# Fitting an antibody to the helices and strands of Srp19

A protein surface that mixes charged and oily side chains poses an awkward chemical problem. A binder gains by covering the oily parts, but pays for any nearby charge it strips of water without supplying a partner. The site here, on the signal recognition particle protein Srp19 from a Candidatus Bathyarchaeota archaeon, is such a mixture.

Target sequence: MRKKRRLVFWPAYFESNNTRGEGRRVPKAQAIRSVSIGELYRAAEELELNPELKPSSAYTKKPWDRTGSVIVNKAKSKTLTTTEIASRIRSNRSKR

Starting antibody Fv: VH: QVQLQQSGADLVRPGASVKLSCTASGFTFTNYIIHWVKQRPEQGLEWIGRIDFGEGEAKYAPKFQDKATLTADTSSNTAYLQLSSLTSEDTAVYYCGRFNSKDSWGQGTTLTVSS VL: DIVMTQSQKLMSTSVGDRVSITCKASQILYDVIAWYQQKPGQSPKPLIYLASYRYTGVPDRFTGSGSGTDFTLTINNVQSDDLADYFCLQLAYPPPTFGAGTKLELK

Co-folded model of the target and the binder:
Amino acid sequence: MRKKRRLVFWPAYFESNNTRGEGRRVPKAQAIRSVSIGELYRAAEELELNPELKPSSAYTKKPWDRTGSVIVNKAKSKTLTTTEIASRIRSNRSKR
Amino acid sequence: QVQLQQSGADLVRPGASVKLSCTASGFTFTNYIIHWVKQRPEQGLEWIGRIDFGEGEAKYAPKFQDKATLTADTSSNTAYLQLSSLTSEDTAVYYCGRFNSKDSWGQGTTLTVSS
Amino acid sequence: DIVMTQSQKLMSTSVGDRVSITCKASQILYDVIAWYQQKPGQSPKPLIYLASYRYTGVPDRFTGSGSGTDFTLTINNVQSDDLADYFCLQLAYPPPTFGAGTKLELK
């Protein structure tokens, strides 16, 4: 293990109502409407990323909205991990 | 599936220290977070702390900050709970566990502190 | 610390009944809550994670529900094998905290 081997994820990364300039990090087709911090945490937990919740933090691009963030240990690139989390959130929502 | 095997029951005198173990089988190169829990009949379940095998980092409940020390040996896939300055209040069953979608609890270790 | 309150310490029921065991958090959670079953002399057995998801092998008659501060474990068609202690655990805010438990017994 090396220092600074953690990744931070924000609900804004996955939000379909966000532009990329507003912080979206996935293609709009892969994004999710009104993503909550709880959904983000759940997806990370199910992917075995050992998430840690920071419930009162705010994303720099949206400092007025204290959604919280999820911190995980880096296992893969942030881009690949972001895609996996988005896919898991969509899968979790489609279960009825 | 990871299984957690804990060390056997122990009887110790007040003032002593004890080191309880929790060994994971079914090991892969994935990181594990191992939690430790104390259970007493009238006090219920209390979270002691957790250790991240990959990081070696431990975090503790404030109540246990000066009582417990969590360590890990990645070569043997074993987590340890050391309890110091034992008193009768430390008499309990101690569990190790993973608290995620693949939750797994050890069988528990009964510690008795008696003069 | 988050206090998890299980207001009923003991519930009496009959085989075939529907029972609901509640757990109330002292503040809003992010649904990061689990339910466990424990029988005398045994380690806790996981039932529900993330408020509503059953662990593999848990019968469909166990369901979890709720959000925010109010969470419920519901047991439909109670069986004699369901007689145990039931407790919740929150993992959203350090330190993790447990409910004091609800004992389920037959009338």

All structures and binding changes here came from a computational model, and none was measured. Binder residues carry HC (heavy chain) or LC (light chain), numbered sequentially along each chain; unlabelled residues belong to the target. Each mutant was built from and compared with the parent, the best design up to that point.

## The light chain around Tyr41

Predicted engagement of the target by the HC Asn100Asp + LC Tyr30Asp + LC Leu50Tyr mutant waned sharply. In the parent, HC Asn100 lay against Glu45, LC Tyr30 against Ile37 and Pro55, and LC Leu50 against Tyr41 and Arg42. The mutant could not be placed reliably, though putting aspartate on a hydrophobic patch is a plausible cost.

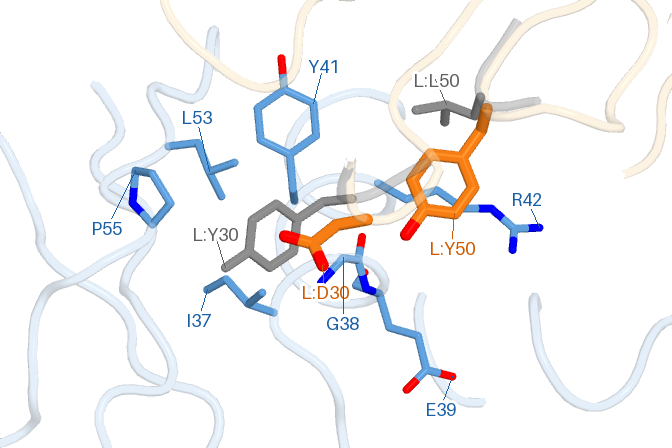
LC Leu50Tyr and LC Tyr30Asp, laid onto the parent's pose near Ile37, Tyr41, Arg42 and Pro55, with old side chains gray, new ones orange and target residues blue. Dashes in these pictures mark polar contacts in a single prediction; the text goes by what most predictions agree on, which may be fewer bonds.

What LC Tyr30Val + LC Val32Leu + LC Tyr53Arg did to modelled binding was weaken it. Again no dependable pose emerged. LC Val32 had touched Tyr41, while LC Tyr53 had packed and hydrogen-bonded with Arg42. An arginine there might repel Arg42, and valine offers less surface than LC Tyr30.

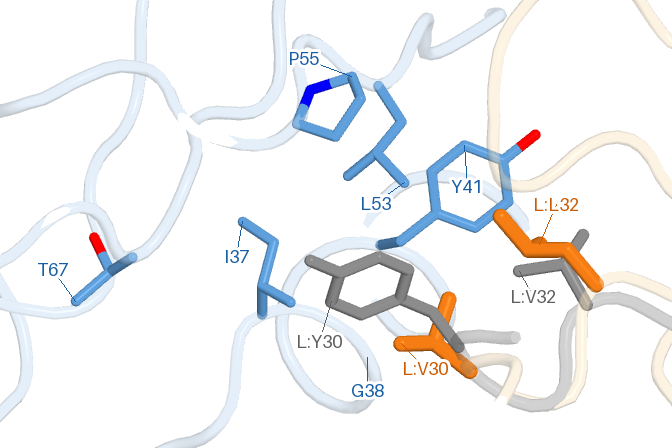
LC Tyr30Val and LC Val32Leu beside Ile37, Tyr41, Leu53 and Pro55.

HC Glu55Ile + LC Val32Leu + LC Tyr55His gave a better predicted binder, which became the parent. LC Leu32 kept the Tyr41 contact and also reached Leu53, plausibly burying more hydrophobic surface. HC Ile55 only grazed Arg6 and Asn73, as the glutamate had, and LC position 55 stayed out of contact. Elsewhere, HC Asn31 gained hydrogen bonds to Asn50 and Asn73, and HC Phe29 met Glu48.

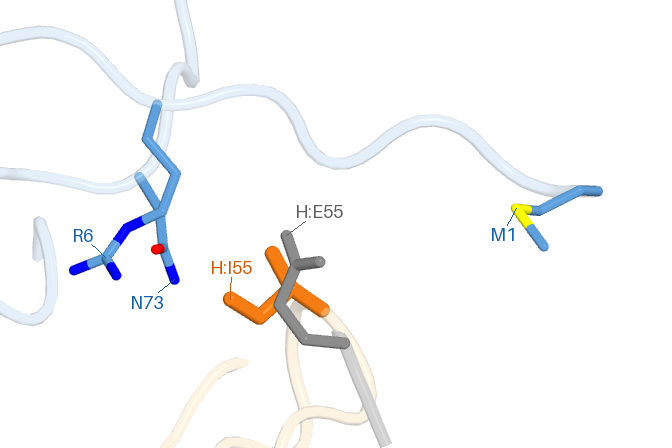
HC Glu55Ile near Arg6 and Asn73.

## The heavy chain loops and the rim

For HC Ser101His + LC Pro94Tyr, binding probably improved, and both mutations were carried forward. Histidine retained serine's hydrogen bond to Glu45 and added packing against it, while LC position 94 made no lasting contact either way. The ring is the likelier contributor, although HC Lys59 also moved away from the like-charged Arg6. HC Phe29 and HC Lys102 stopped packing on Glu48.

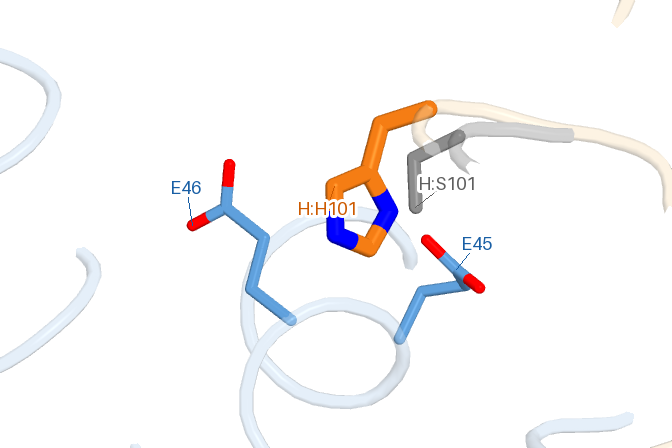
HC Ser101His beside Glu45 and Glu46.

Once HC Gly56Asp + LC Pro96Leu was introduced, the computed interaction persisted about unaltered, and the parent stayed. Neither position touched the target consistently before or after. The loss of HC Asn100's hydrogen bond to Tyr41 had no evident cost.

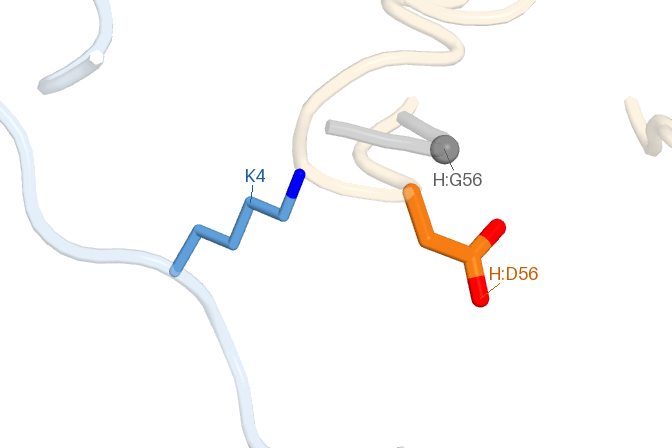
HC Gly56Asp near Lys4.

For predicted binding, HC Asn31Ala + HC Gly56Asp + LC Leu50Gln was essentially inconsequential, so the parent was kept. Alanine gave up hydrogen bonds to Asn50 and the Glu48 backbone, LC Gln50 held Arg42 but left Tyr41, and HC Asp56 remained unengaged. Exposed hydrogen bonds may be worth little when water can replace them.

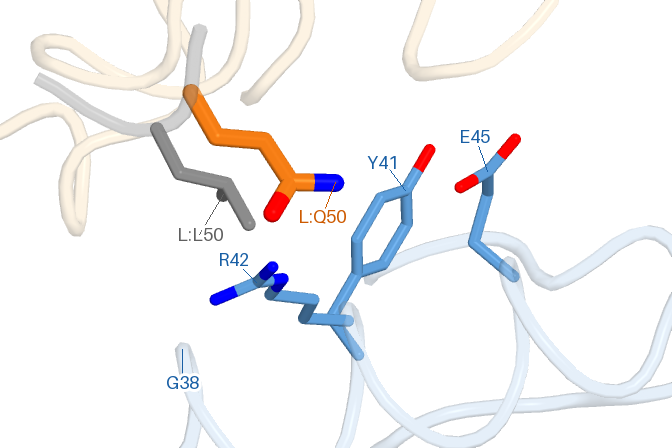
LC Leu50Gln near Tyr41 and Arg42.

## Arg42, Glu45 and their neighbours

Modelled engagement waned with HC Arg50His + LC Leu50Met + LC Tyr53Leu. The binder shifted pose: LC Met50 lay on Tyr41 and Leu53 instead of Tyr41 and Arg42, and LC Leu53 lost the tyrosine's hold on Arg42. HC position 50 lost its faint touch on Glu52. Leaving Arg42 uncovered may have mattered, since an aromatic ring suits arginine's flat charged group.

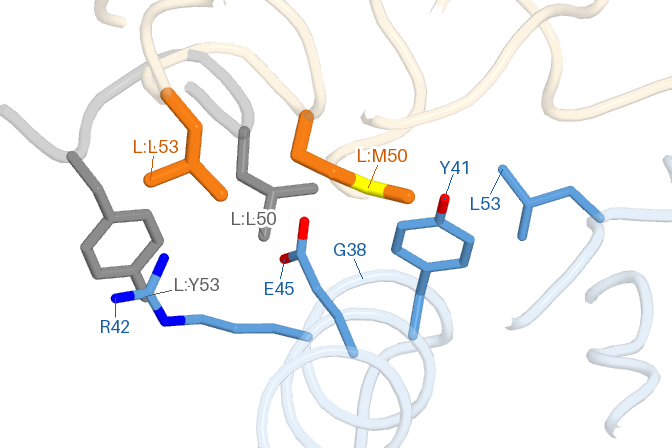
LC Leu50Met and LC Tyr53Leu near Tyr41, Arg42 and Leu53.

LC Tyr49Asp + LC Tyr53Glu weakened predicted binding. Both acids formed salt bridges with Arg42, and LC Glu53 also reached Arg96. But the previously unengaged LC position 49 now put negative charge near Glu45, LC Tyr53's packing was gone, and LC Tyr30 left Leu53. The ion pairs apparently could not repay those costs.

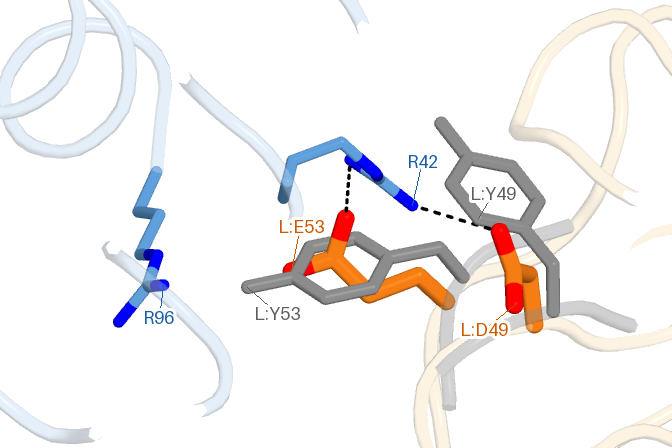
LC Tyr53Glu and LC Tyr49Asp with Arg42 and Arg96.

HC Ile55Arg + HC Asn100Met + LC Tyr30Leu made a worse binder in the model. HC Ile55 had by now settled against Lys4, Arg6 and Asn73; arginine hydrogen-bonded to Asn73 but brought positive charge near Arg6. HC Met100 packed on Tyr41, giving up a hydrogen bond there and contact with Glu45, which also lost its bond to HC His101. LC Leu30 kept tyrosine's packing partners, so the visible costs lay in the heavy chain.

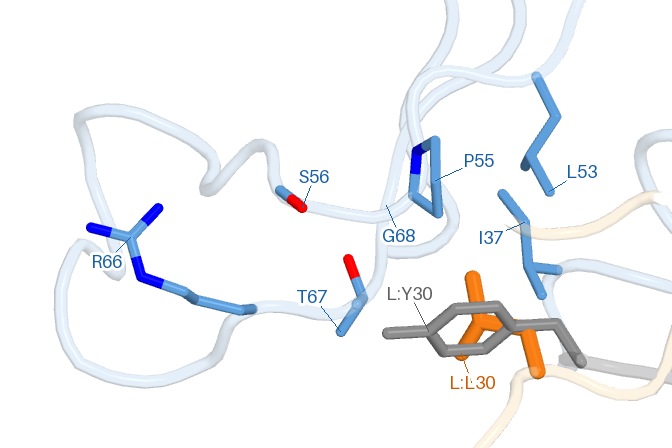
LC Tyr30Leu among Ile37, Leu53, Pro55 and Ser56.

With HC Asn31Leu + LC Leu32Pro + LC Tyr49Thr, binding probably deteriorated severely. No credible pose remained to explain why. HC Asn31's hydrogen bonds had already looked dispensable and LC Tyr49 had made no steady contact, so suspicion falls on proline, which could distort the loop resting on Tyr41 and Leu53.

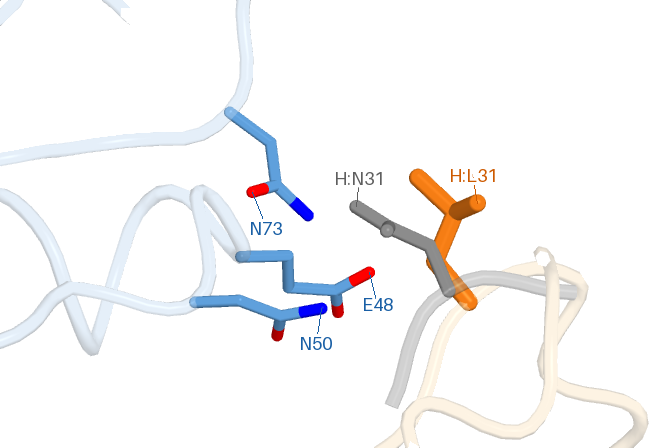
HC Asn31Leu, laid onto the parent's pose beside Glu48, Asn50 and Asn73.

Once HC Phe29Ser + HC Asn100Asp + LC Leu91Lys was introduced, the predicted interaction strengthened, giving a new parent. Where leucine had been idle, LC Lys91 packed on Tyr41 and formed a salt bridge with Glu45. Lysine suits this spot, with a hydrocarbon stem for the ring and a charged tip for the acid. It may have offset the lost hydrogen bonds from HC Asn100 to Tyr41 and HC His101 to Glu45. HC Asp100 still lay against Glu45, and HC Ser29 just brushed Glu48.

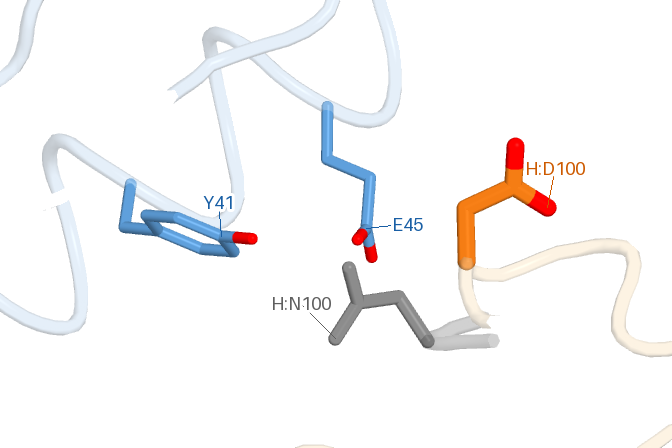
HC Asn100Asp beside Tyr41 and Glu45.

For computed binding, HC Ile33Tyr + LC Leu32Asn + LC Leu50Phe was harmful. HC Tyr33 added a hydrogen bond to the Asn50 backbone, and LC Phe50 extended its packing to Glu45. However, LC Asn32 and LC Tyr30 both lost Leu53, and LC Lys91 left Tyr41. Loosening that hydrophobic cluster probably outweighed the additions.

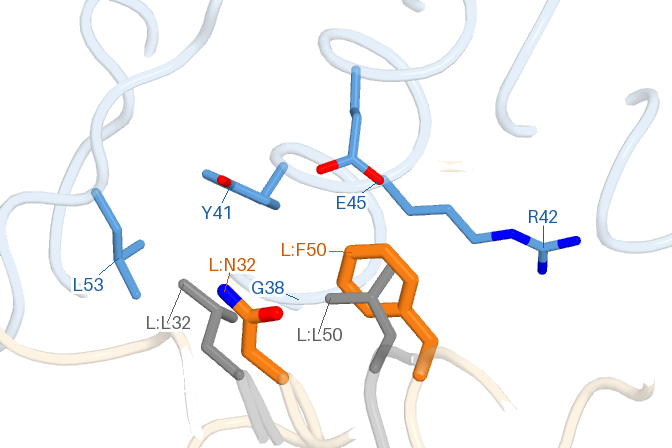
LC Leu50Phe and LC Leu32Asn near Tyr41, Arg42, Glu45 and Leu53.

Expected engagement also waned for LC Tyr49Asp + LC Leu50Ile + LC Tyr93Val. LC Asp49 again sat near Glu45, this time without a salt bridge. LC Ile50 traded Tyr41 for Gly38, and LC Lys91 lost Tyr41 too, while LC Val93 still met Pro55. LC Tyr30 swapped its Ser56 bond for contacts with Arg66 and Thr67. Repulsion and poorer cover of Tyr41 are both plausible causes.

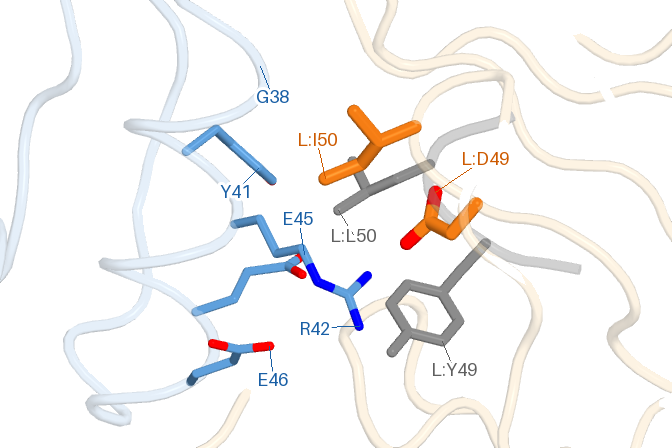
LC Leu50Ile and LC Tyr49Asp near Gly38, Tyr41, Arg42 and Glu45.

## The edge near Asn50 and Asn73

What HC Thr28Pro + HC Tyr32Phe + HC Gly56Asp did to predicted binding was leave it much as it was. HC Pro28 newly grazed Glu48, HC Phe32 skimmed Asn50 as tyrosine had, and HC Asp56 found no partner. The parent stayed.

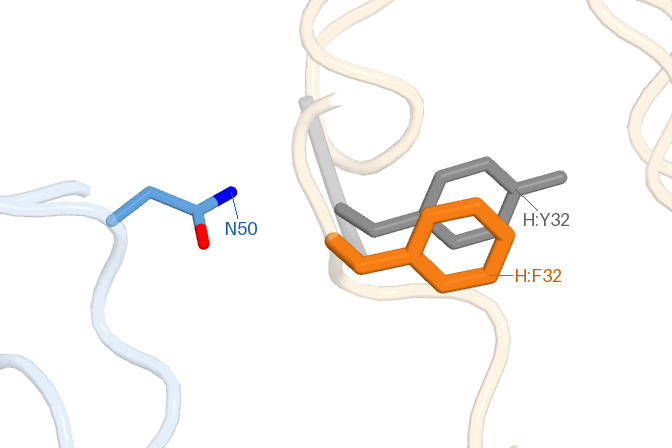
HC Tyr32Phe near Asn50.

HC Thr28Pro + HC Gly54Ala + HC Gly56Asp brought no real change in computed binding and was not kept. HC Ala54 added glancing contacts with Asn50 and Asn73 to glycine's with Lys4, probably too slight to matter. The other mutated positions stayed clear of the target.

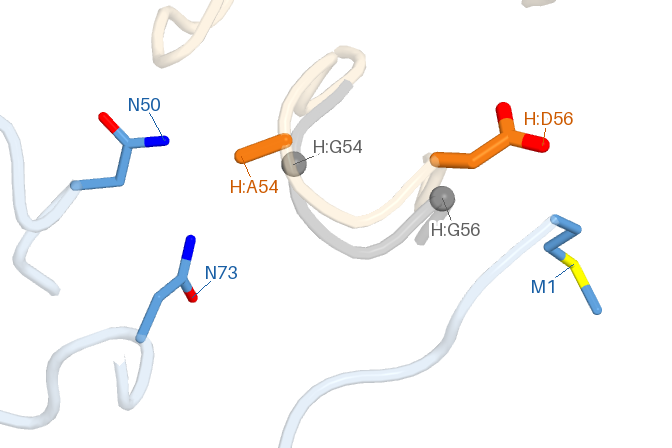
HC Gly54Ala and HC Gly56Asp near Asn50 and Asn73.

## The acidic helix and the hydrophobic contacts

For HC His101Lys + LC Tyr49Phe + LC Ala92Ile, binding probably deteriorated greatly. HC Lys101 kept Glu46 but lost histidine's backbone hydrogen bond and packing with Glu45, and approached the like-charged Arg88. LC Phe49 packed on Arg42 instead of grazing Glu45 and Glu46. LC Ile92 pressed onto Leu53, perhaps displacing LC Tyr30, which lost Leu53, Pro55 and Ser56.

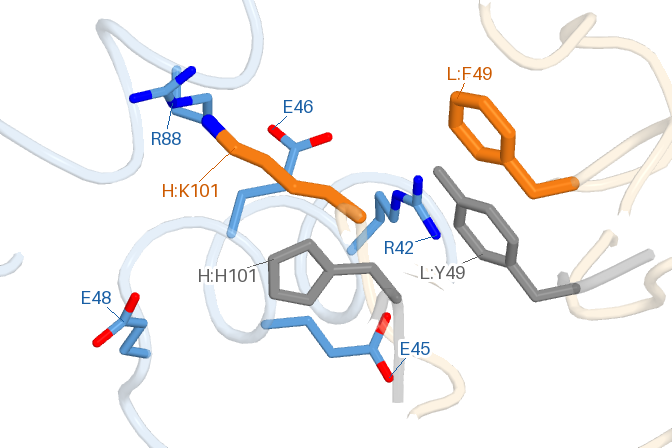
HC His101Lys and LC Tyr49Phe near Arg42, Glu45, Glu46 and Arg88.

Once HC Ile55Leu + LC Leu32Ile was introduced, the modelled interaction held roughly steady, and the parent stood. Each isomer kept the same partners: Lys4 and Asn73 for HC position 55, Tyr41 and Leu53 for LC position 32. Either branching pattern seemed to serve, although LC Lys91 slipped off Tyr41.

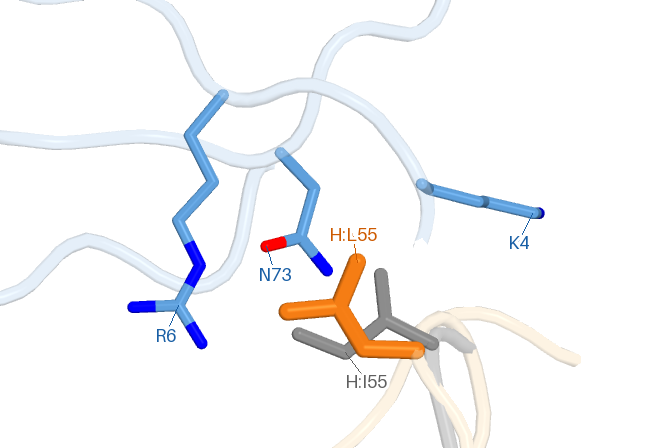
HC Ile55Leu near Lys4, Arg6 and Asn73.

## What Srp19 asks of a binder

The best design carried HC Phe29Ser + HC Glu55Ile + HC Asn100Asp + HC Ser101His and LC Val32Leu + LC Tyr55His + LC Leu91Lys + LC Pro94Tyr. It was predicted to bind far better than the start, with moderate confidence in its interface.

Final sequence: VH: QVQLQQSGADLVRPGASVKLSCTASGFTSTNYIIHWVKQRPEQGLEWIGRIDFGIGEAKYAPKFQDKATLTADTSSNTAYLQLSSLTSEDTAVYYCGRFDHKDSWGQGTTLTVSS VL: DIVMTQSQKLMSTSVGDRVSITCKASQILYDLIAWYQQKPGQSPKPLIYLASYRHTGVPDRFTGSGSGTDFTLTINNVQSDDLADYFCLQKAYYPPTFGAGTKLELK

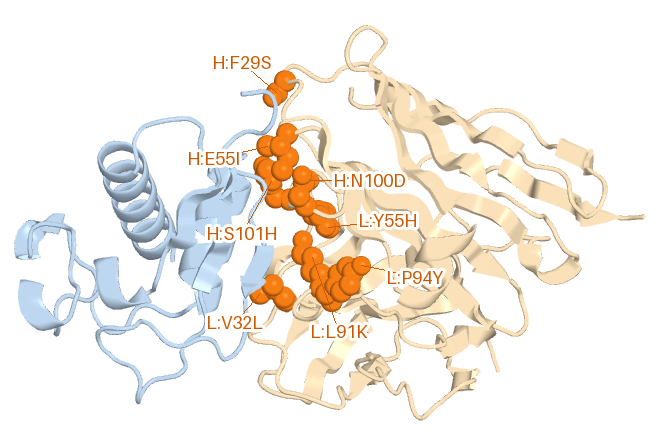
The final complex, with the target pale blue, the binder pale orange and side chains that differ from the start as orange spheres.

Because mutations came in groups, individual credit remains an inference. The predictions favor hydrophobic cover for Ile37, Tyr41, Leu53 and Pro55, from tyrosine at LC 30 and leucine or isoleucine at LC 32. At Arg42 they favor tyrosine at LC 53, supported by leucine or glutamine at LC 50. Glu45 appears best served by lysine at LC 91 and histidine at HC 101, and the Lys4 and Asn73 edge by a branched hydrophobe at HC 55. Salt bridges from HC Lys59 to Glu52 and HC Lys102 to Glu48 complete the modelled interface, though neither lysine was varied.

The predictions argue against acid at LC 49, positive charge near Arg6 or Arg88, proline or asparagine at LC 32, and trading LC Tyr53's ring for a salt bridge. Peripheral positions such as HC 28, 54 and 56 tolerated change but offered no computed gain.